# Antibody mutations against a HicA-family toxin

The target was an addiction module toxin of the HicA family from an Actinomycetes bacterium.

Target sequence: MVDPRFPSMKAKQLRRVIDRLGYVRARKGSGSHQTLKAPGRPTIVWAHHDGATLAPGLVHAVLCKQIGLDVEEALALLSKKGR

Starting antibody Fv, numbered sequentially along each chain: VH: QVQLVQSGAEVKKPGSSVKVSCKASGGSSDDLLIGWVRQAPGQGLEWVGSVIIVTGRTNYARKFQGRVTITADKSSNIAYMELTSLRFEDTAVYYCARFDLGEDYDPGGYTSAFLDVWGQGTTVTVSS VL: QSALTQPPSASGSPGQSVTISCTGTYNDIGKYDFVSWYQQHAGKVPKLMIFEVSKRPSGVPDRFSGSKSGNTASLTVSGLQAEDEADYYCSSLEGPYQRYVFGGGTKLTVL

Modelled complex:
């Protein structure tokens, strides 16, 4: 069950959170698929349009399952307005 | 292939500041992640910090937090490292180097980081 | 102080094998494959010799090999040659903190 404190948000907003973790584009591709890498973190694939609204379950899956943050670490990052 | 060229040697007084530049030319389709490493005479390699050129995001070694500012100009592919409140023990060769993040693009694989291309070094001497 | 512990020196005769150790923790060496090794001749810039524990960049001879066991990584130089005399540094990320660290360095002497 997804922790109810996880919000929905625009993909652009979540992408800014990902970028704050040090992720860079590691392989040039189409604008719809990017491989993102960050030192010491799991490789992820980003395939969301900036204007897409991401459900709370997807926000949680990206930050906690794919990137591997614990829940409190992820929620702290989401509460910052560092866009 | 990427080449890194650094600014020239500096002689500074204690308490002053130094700003070393590192211009990246040639290269990869990947976004540039530039690290800074220093080496005092007769001593080992010491991590200072890094910058992602395109975003300006930095990561600093705890020892230098508060005294170092690393910046980048993405239009020219130049990274800068500024160290303030210089002390005699800051005398060192300062290197910039490019992080390579490896060739494993499979999702879920943990990304390493290693310094595959090095600048020639900039000698900073702090003396009264 | 360095987070990664290397012996300060190592030595061997031409043709022998020498192994340099690099001991860290579960979170920098044990769990992940973040170890790299750098060679530095006197007065020269460092050169990457090994990355991701055991991989060699193009141009590095295969007599340089890397491995790890538990929290200790090893660089082995086989068929030792005079030009292998240099300082050797291990490095790693401190996962999950994304900080880069170097070992203290090992001076390899060829006898």
């Amino acid at each position: 069950m997804v922790d109810p404190r996880f919000p929905s948000m625009k993909a652009k907003q979540l992408r800014r959170v990902i970028d704050r973790l040090g992720y860079v584009r590691a392989r040039k591709g189409s604008g719809s698929h990017q491989t993102l890498k960050a030192p010491g973190r799991p490789t992820i694939v980003w395939a969301h349009h900036d204007g897409a609204t991401l459900a709370p379950g997807l926000v949680h899956a990206v930050l906690c399952k794919q990137i591997g943050l614990d829940v409190e670490e992820a929620l702290a990052l989401l509460s910052k307005k560092g866009r | 292939q990427v080449q890194l060229v650094q600014s020239g040697a500096e002689v500074k007084k204690p308490g002053s500041s130094v700003k070393v530049s590192c211009k990246a030319s040639g290269g990869s389709s990947d976004d540039l992640l530039i690290g800074w490493v220093r080496q005092a005479p007769g001593q080992g390699l010491e991590w200072v910090g890094s910058v992602i050129i395109v975003t300006g995001r930095t990561n600093y070694a705890r020892k230098f937090q508060g005294r170092v500012t690393i910046t980048a100009d993405k239009s020219s592919n130049i990274a800068y490292m500024e160290l303030t409140s210089l002390r005699f023990e800051d005398t060192a060769v300062y290197y910039c180097a490019r992080f390579d993040l490896g060739e494993d693009y499979d999702p879920g694989g943990y990304t390493s980081a290693f310094l595959d291309v090095w600048g020639q070094g900039t000698t900073v001497t702090v003396s009264s | 102080q360095s987070a990664l512990t290397q012996p300060p020196s190592a030595s061997g005769s031409p043709g022998q094998s020498v192994t340099i150790s690099c001991t860290g923790t579960y979170n920098d060496i044990g769990k992940y494959d973040f170890v790299s090794w750098y060679q530095q001749h006197a007065g020269k810039v460092p050169k990457l010799m090994i990355f991701e524990v055991s991989k060699r960049p193009s141009g590095v001879p295969d007599r340089f090999s890397g491995s790890k066991s538990g929290n200790t990584a090893s660089l082995t130089v086989s068929g030792l040659q005079a030009e292998d005399e240099a300082d050797y540094y291990c490095s790693s990320l401190e996962g999950p903190y994304q900080r880069y660290v170097f070992g203290g360095g090992t001076k390899l002497t060829v006898l």

All structures and outcomes described here were computed, and none was measured in an experiment.

## Heavy-chain Y105T

Heavy-chain Y105, in CDR-H3, lay against target A26, R27, T35 and K37. With threonine in its place, the design ranked level with the starting antibody, which remained the template, the running best against which each design was compared. T105 only grazed target T43, suggesting that the tyrosine's broad contact contributed little net benefit.

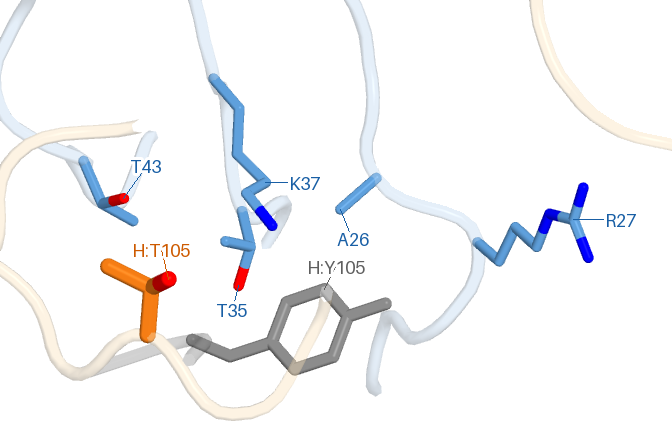
Heavy-chain Y105T with target A26, R27, T35, K37 and T43, showing the old side chain in gray, the new in orange and target residues in blue. Only one of the repeated predictions is pictured each time, with dashes for its possible hydrogen bonds; only those that persist from model to model count as bonds in the text.

## Heavy-chain L101F/T111Q and light-chain F34D

Heavy-chain L101 touched target K37 and P39, and light-chain F34 touched target G40. Heavy-chain T111 rested against target K37 and A38 and hydrogen-bonded to G40, R41 and T43. Mutating all three was predicted to weaken binding greatly.

F101 additionally reached target V24 and A38, Q111 kept its backbone bonds but left A38, and D34 had no stable contact. Larger side chains may have crowded the interface, or the loss of the light-chain ring may have mattered.

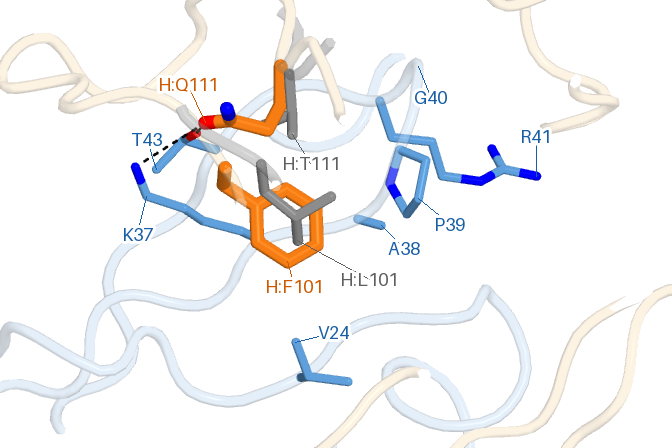
Heavy-chain L101F/T111Q with target V24, K37 to R41, and T43.

## Heavy-chain G102Q/Y105Q/G108Y

In the heavy chain, G102 skimmed target K37, Y105 covered the patch around target T35, and G108 formed a backbone hydrogen bond with target T43. This design ranked lower than the template.

Q102 bonded to target K37 through its backbone, but neither Q105 nor Y108 held a contact. Glycine permits backbone angles that tyrosine disfavors, so G108Y was a plausible, though unisolated, cause.

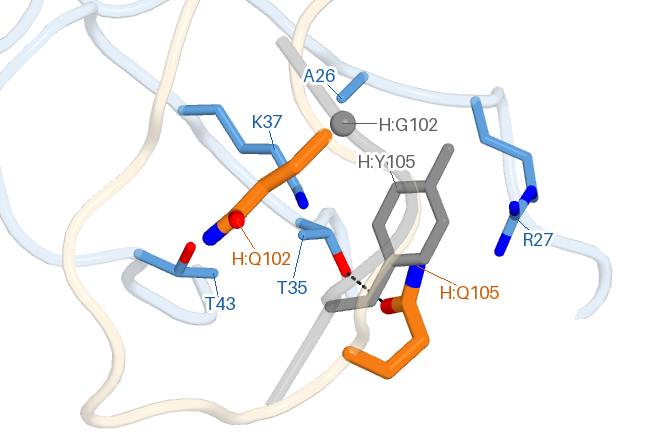
Heavy-chain G102Q/Y105Q with target A26, R27, T35, K37 and T43.

## Heavy-chain D30E/A113R

Heavy-chain D30 lay at the fringe of target R25, A26 and R27, while heavy-chain A113 sat against target P39. The pair of mutations ranked far lower, and no reliable complex was predicted. A long, charged arginine may not have fitted where a methyl group met the proline, although D30E could not be excluded.

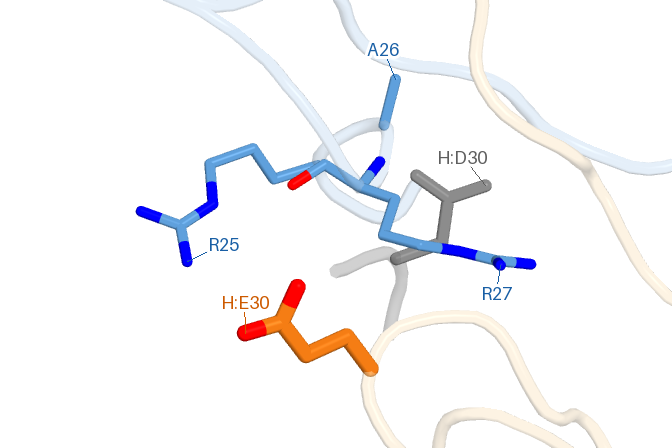
Heavy-chain D30E with target R25, A26 and R27.

## Heavy-chain Y110D

The ring of heavy-chain Y110 rested on target R41 and P42. Aspartate here was predicted to weaken binding sharply, leaving the antibody without a dependable placement. An acid beside an arginine might seem attractive, but this short, charged side chain probably could not cover the surface that tyrosine had.

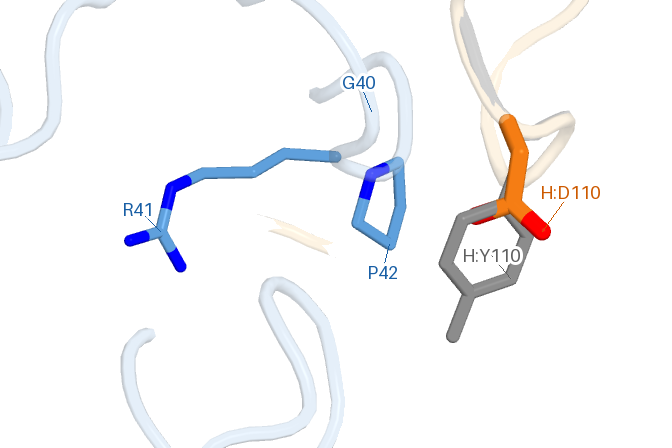
Heavy-chain Y110D with target G40, R41 and P42.

## Heavy-chain G102W/Y105Q/Y110F

These heavy-chain mutations replaced G102 at the edge of target K37, Y105 beside target T35, and Y110 over target R41 and P42. The design fell far below the template and gave no trustworthy binding geometry. Tryptophan in place of glycine was the most drastic change and may have distorted the loop, but its effect was not separated from the others.

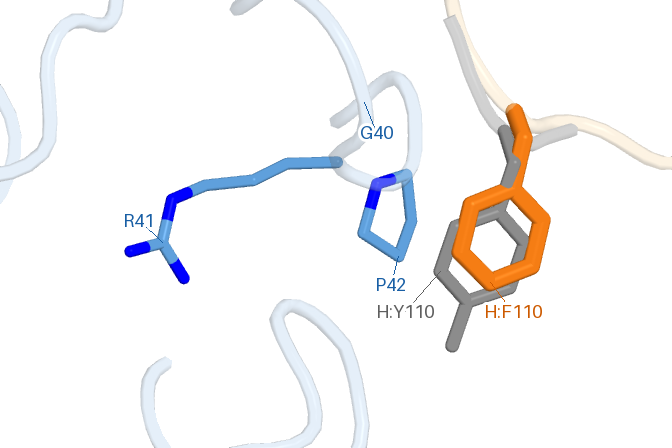
Heavy-chain Y110F with target G40, R41 and P42.

## Heavy-chain D106S

Heavy-chain D106 made only glancing contact with target T43. Serine was predicted to strengthen binding, and this design became the template. S106 touched the target just as lightly, so the contacts did not explain the gain. Removing a charge from the acidic CDR-H3 may have favored the loop's bound shape.

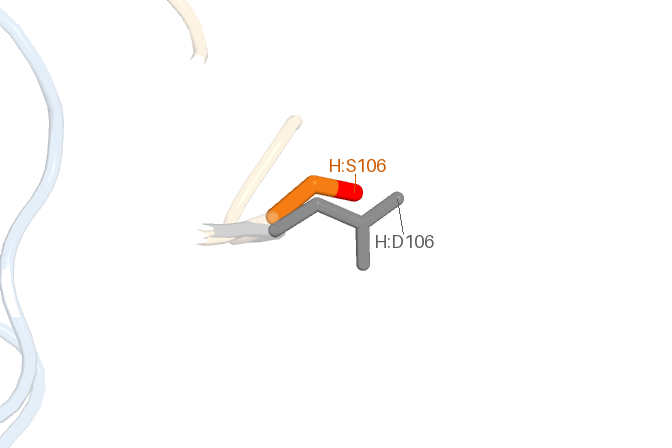
Heavy-chain D106S, with no target residue close enough to be drawn.

## Heavy-chain Y110I/T111L

Heavy-chain Y110 covered target R41 and P42, and its neighbor T111 combined contact at target K37 and A38 with hydrogen bonds to G40, R41 and T43. With both made aliphatic, the design ranked much lower.

I110 still lay along target G40 to P42. L111 kept its backbone pairing but lost target A38 and the bond to T43, while heavy-chain L101 and D104 lost their backbone bonds to target K37. Nonpolar contact apparently did not compensate for the disrupted polar network.

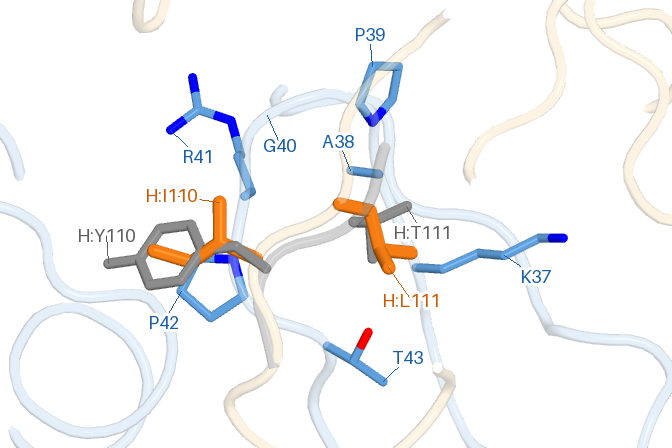
Heavy-chain Y110I/T111L with target K37 to T43.

## Heavy-chain I52T/Y110H

Heavy-chain I52, in CDR-H2, touched target G22 and V24, and heavy-chain Y110 touched target R41 and P42. Predicted binding weakened greatly with these two mutations.

T52 retained only target V24. H110 left its site and merely brushed target K37 and T43, and heavy-chain T111 lost its backbone pairing with target G40 and R41. This suggested a displaced CDR-H3, though either mutation could have contributed.

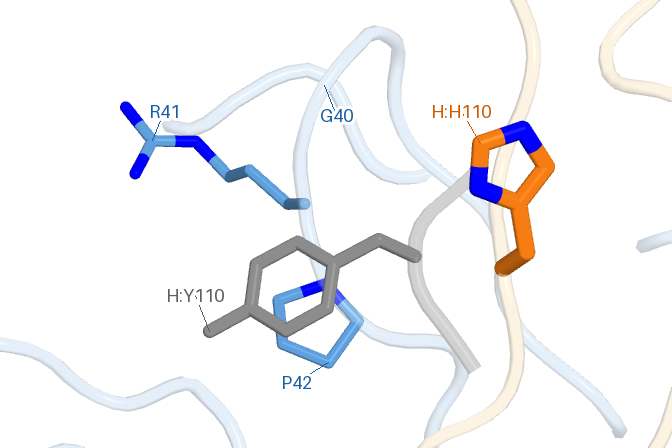
Heavy-chain Y110H with target G40, R41 and P42.

## Light-chain F34H

Light-chain F34, in CDR-L1, lay against target G40. The histidine design ranked lower. H34 scarcely reached the glycine, and heavy-chain T111 lost a hydrogen bond to the backbone of target R41. The more polar ring may have given poorer support to the neighboring heavy-chain loop.

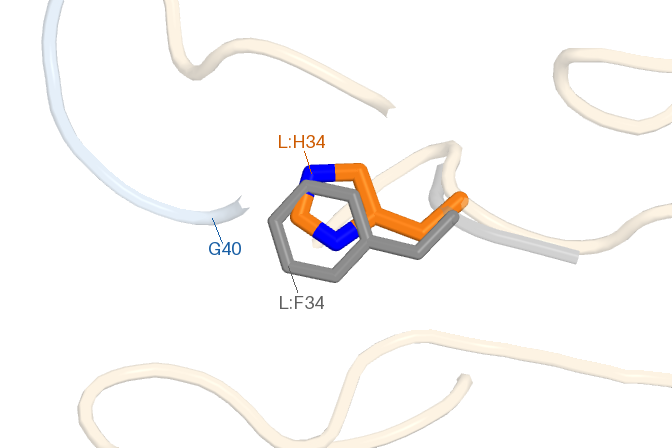
Light-chain F34H with target G40.

## Heavy-chain T111L

Heavy-chain T111, which touched target K37 and A38 and bonded to G40, R41 and T43, was here mutated alone. Leucine was predicted to weaken binding severely, enough to account for the earlier Y110I/T111L result.

The backbone pairing with target G40 and R41 survived, but the other hydrogen bonds of T111 disappeared, as did those from heavy-chain L101 and D104 to target K37. Glutamine had also appeared here in a much lower-ranked design, consistent with a site that needed both threonine's compact size and its hydroxyl.

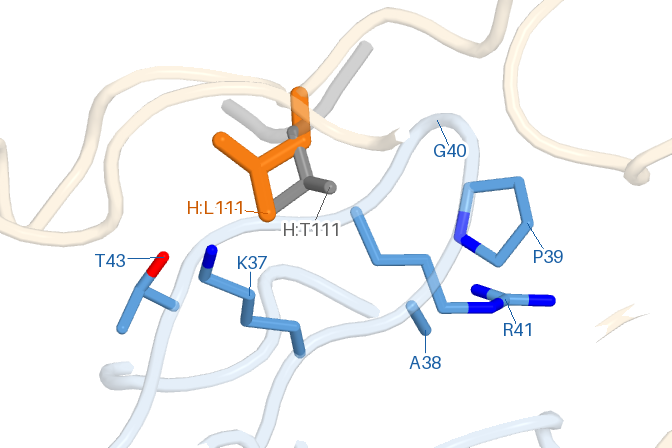
Heavy-chain T111L with target K37 to R41, and T43.

## Heavy-chain Y105D and light-chain Q98D

In the template, heavy-chain Y105 touched target A26, T35 and K37. Light-chain Q98 lay along target P39 to R41 and hydrogen-bonded to R41. The design with both aspartates ranked higher and became the template.

D105 stayed against target T35 and formed a salt bridge with K37, whereas light-chain D98 kept only target P39. Charge pairing with the lysine, which neither threonine nor glutamine could offer at position 105, was the likeliest source of the gain, although the mutations were not separated.

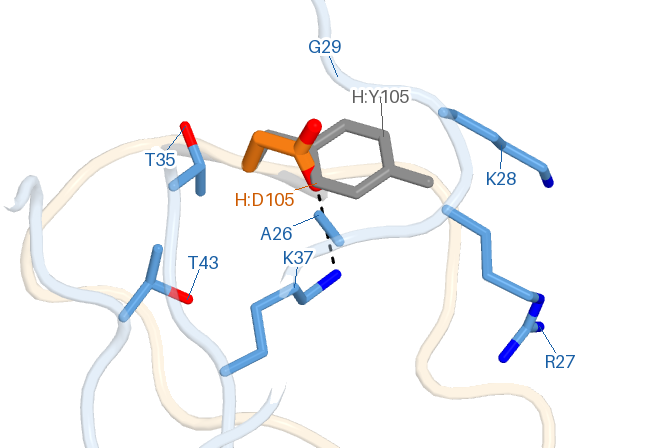
Heavy-chain Y105D with target A26 to G29, T35, K37 and T43.

## Heavy-chain I52V/R57A and light-chain D98Q

Heavy-chain I52 touched target G22 and V24, while heavy-chain R57 bonded to the backbone of target R20 and lay against L21 and G22. Light-chain D98, beside target P39, was returned to glutamine. Together these mutations were predicted to strengthen binding, and all were carried into the new template.

V52 kept the isoleucine's contacts, A57 rested on target R20, and heavy-chain T55 gained contact with target D19. Light-chain Q98 recovered its hydrogen bond to target R41. That bond, or the removal of a positive charge near target R20, could have explained the improvement.

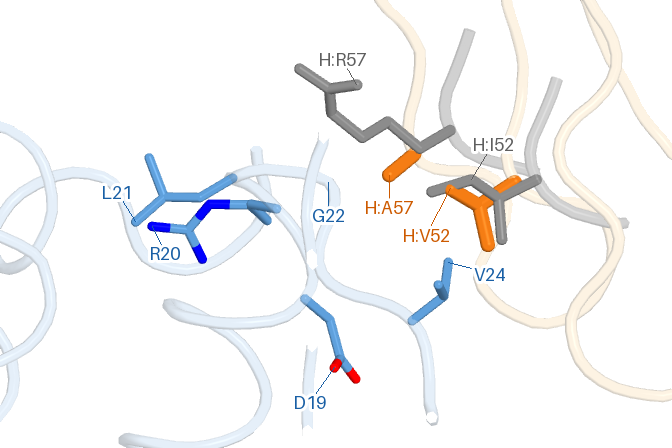
Heavy-chain I52V/R57A with target D19 to G22, and V24.

## Light-chain F34I

Light-chain F34 still lay against target G40. Isoleucine left the ranking essentially unchanged, and the template was kept. I34 made only slight contact with the glycine, which heavy-chain Y110 now also touched. Since histidine had ranked lower with similarly slight contact, hydrophobicity seemed more important here than an aromatic ring.

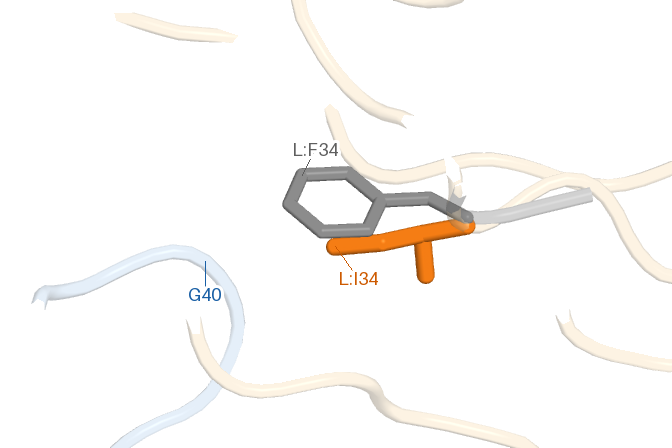
Light-chain F34I with target G40.

## Heavy-chain D104E/G109V/Y110Q

In the heavy chain, D104 and G109 used their backbones to bond to target K37 and T43, respectively, and Y110 covered target R41 and P42. The triple mutant ranked about the same and was not adopted.

E104 and V109 preserved the backbone bonds, which did not require the original side chains. Q110 lay against target R41 and bonded to the backbone of G40. A ring was therefore dispensable in this combination, perhaps because glutamine, unlike aspartate, was neutral and long enough to follow the arginine.

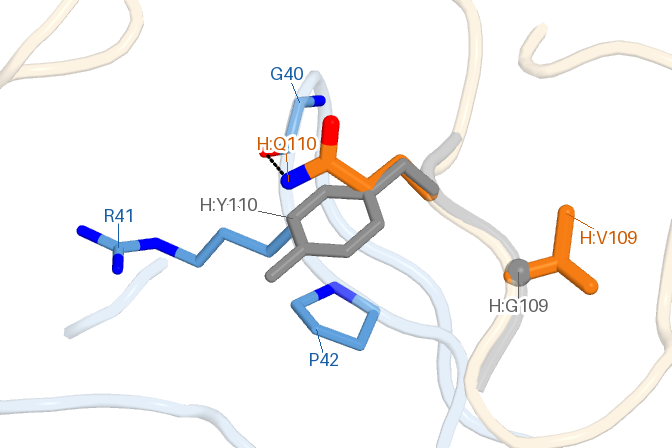
Heavy-chain G109V/Y110Q with target G40, R41 and P42.

## Light-chain E94Q/P96R

Neither light-chain E94 nor P96, both in CDR-L3, had a persistent target contact. Mutating them made no appreciable difference to predicted binding, and the template stood. Q94 remained unengaged, but R96 formed salt bridges with target D70 and E73. At the interface's edge, competition from water may have offset this charge pairing.

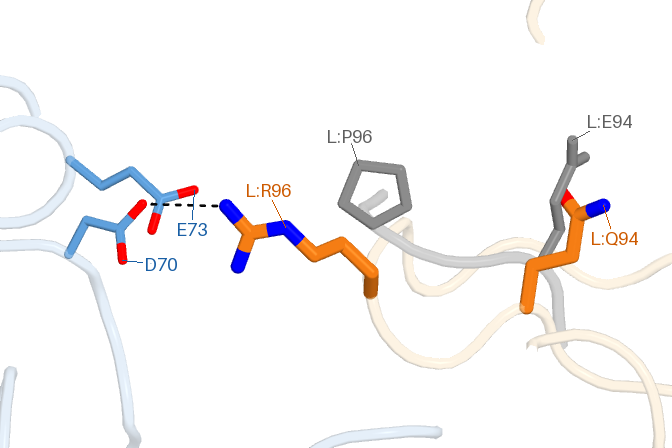
Light-chain E94Q/P96R with target D70 and E73.

## Heavy-chain E103D

Heavy-chain E103 only brushed target K37. The aspartate design ranked alongside the template without replacing it. D103 lay loosely near target R27 and K37, so shortening the side chain while keeping its charge apparently mattered little.

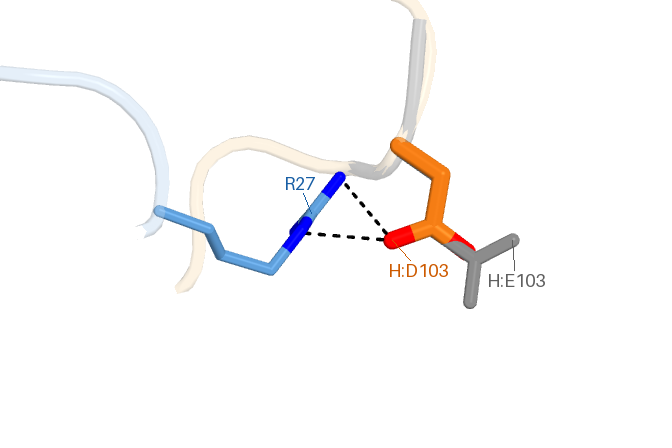
Heavy-chain E103D with target R27.

## Light-chain F34Y

This mutation added a hydroxyl to light-chain F34, the ring beside target G40. Predicted binding held steady, and the template was retained. Y34 kept the glycine contact, consistent with a site that accepted a largely hydrophobic side chain and gained nothing from the hydroxyl.

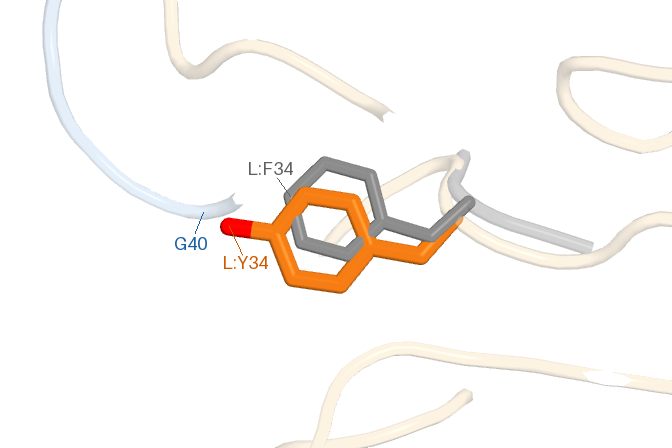
Light-chain F34Y with target G40.

## The final design

The best design carried heavy-chain I52V/R57A/Y105D/D106S and the original light chain. It ranked far higher than the starting antibody, and its interface was predicted with confidence.

Final sequence: VH: QVQLVQSGAEVKKPGSSVKVSCKASGGSSDDLLIGWVRQAPGQGLEWVGSVVIVTGATNYARKFQGRVTITADKSSNIAYMELTSLRFEDTAVYYCARFDLGEDDSPGGYTSAFLDVWGQGTTVTVSS VL: QSALTQPPSASGSPGQSVTISCTGTYNDIGKYDFVSWYQQHAGKVPKLMIFEVSKRPSGVPDRFSGSKSGNTASLTVSGLQAEDEADYYCSSLEGPYQRYVFGGGTKLTVL

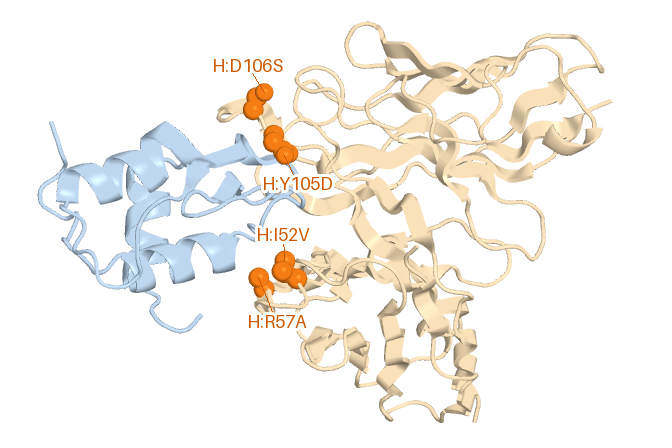
The whole final complex, with the target in pale blue, the antibody in pale orange and side chains that differ from the start as orange spheres.

## What the target wants from a binder

The predictions favored a CDR-H3 hydrogen-bonded along target K37 to T43. Its clearest requirement was the small, hydroxyl-bearing heavy-chain T111, supported by backbone bonds from heavy-chain G108 and G109 to target T43. Heavy-chain position 110 suited tyrosine against target R41 and P42, with glutamine tolerated in one combination. The best designs had aspartate at heavy-chain 105, paired with target K37, and serine at 106.

Around this core, the favored arrangement placed heavy-chain L33, L101 and A113 and light-chain L93 against target P39. Light-chain position 34 preferred phenylalanine, tyrosine or isoleucine near target G40, and light-chain Q98 bonded to target R41. Compact nonpolar residues at heavy-chain 52 and 57 met target R20, G22 and V24, while heavy-chain D30 and D31 engaged target R25.

The predictions argued against leucine at heavy-chain 111, aspartate at heavy-chain 110 and histidine at light-chain 34. Bulky residues at heavy-chain 102, 108 and 113 were also suspect, though seen only in combinations. Peripheral salt bridges brought no evident gain, and the predictions favored preserving the central hydrogen bonds over simply adding contacts.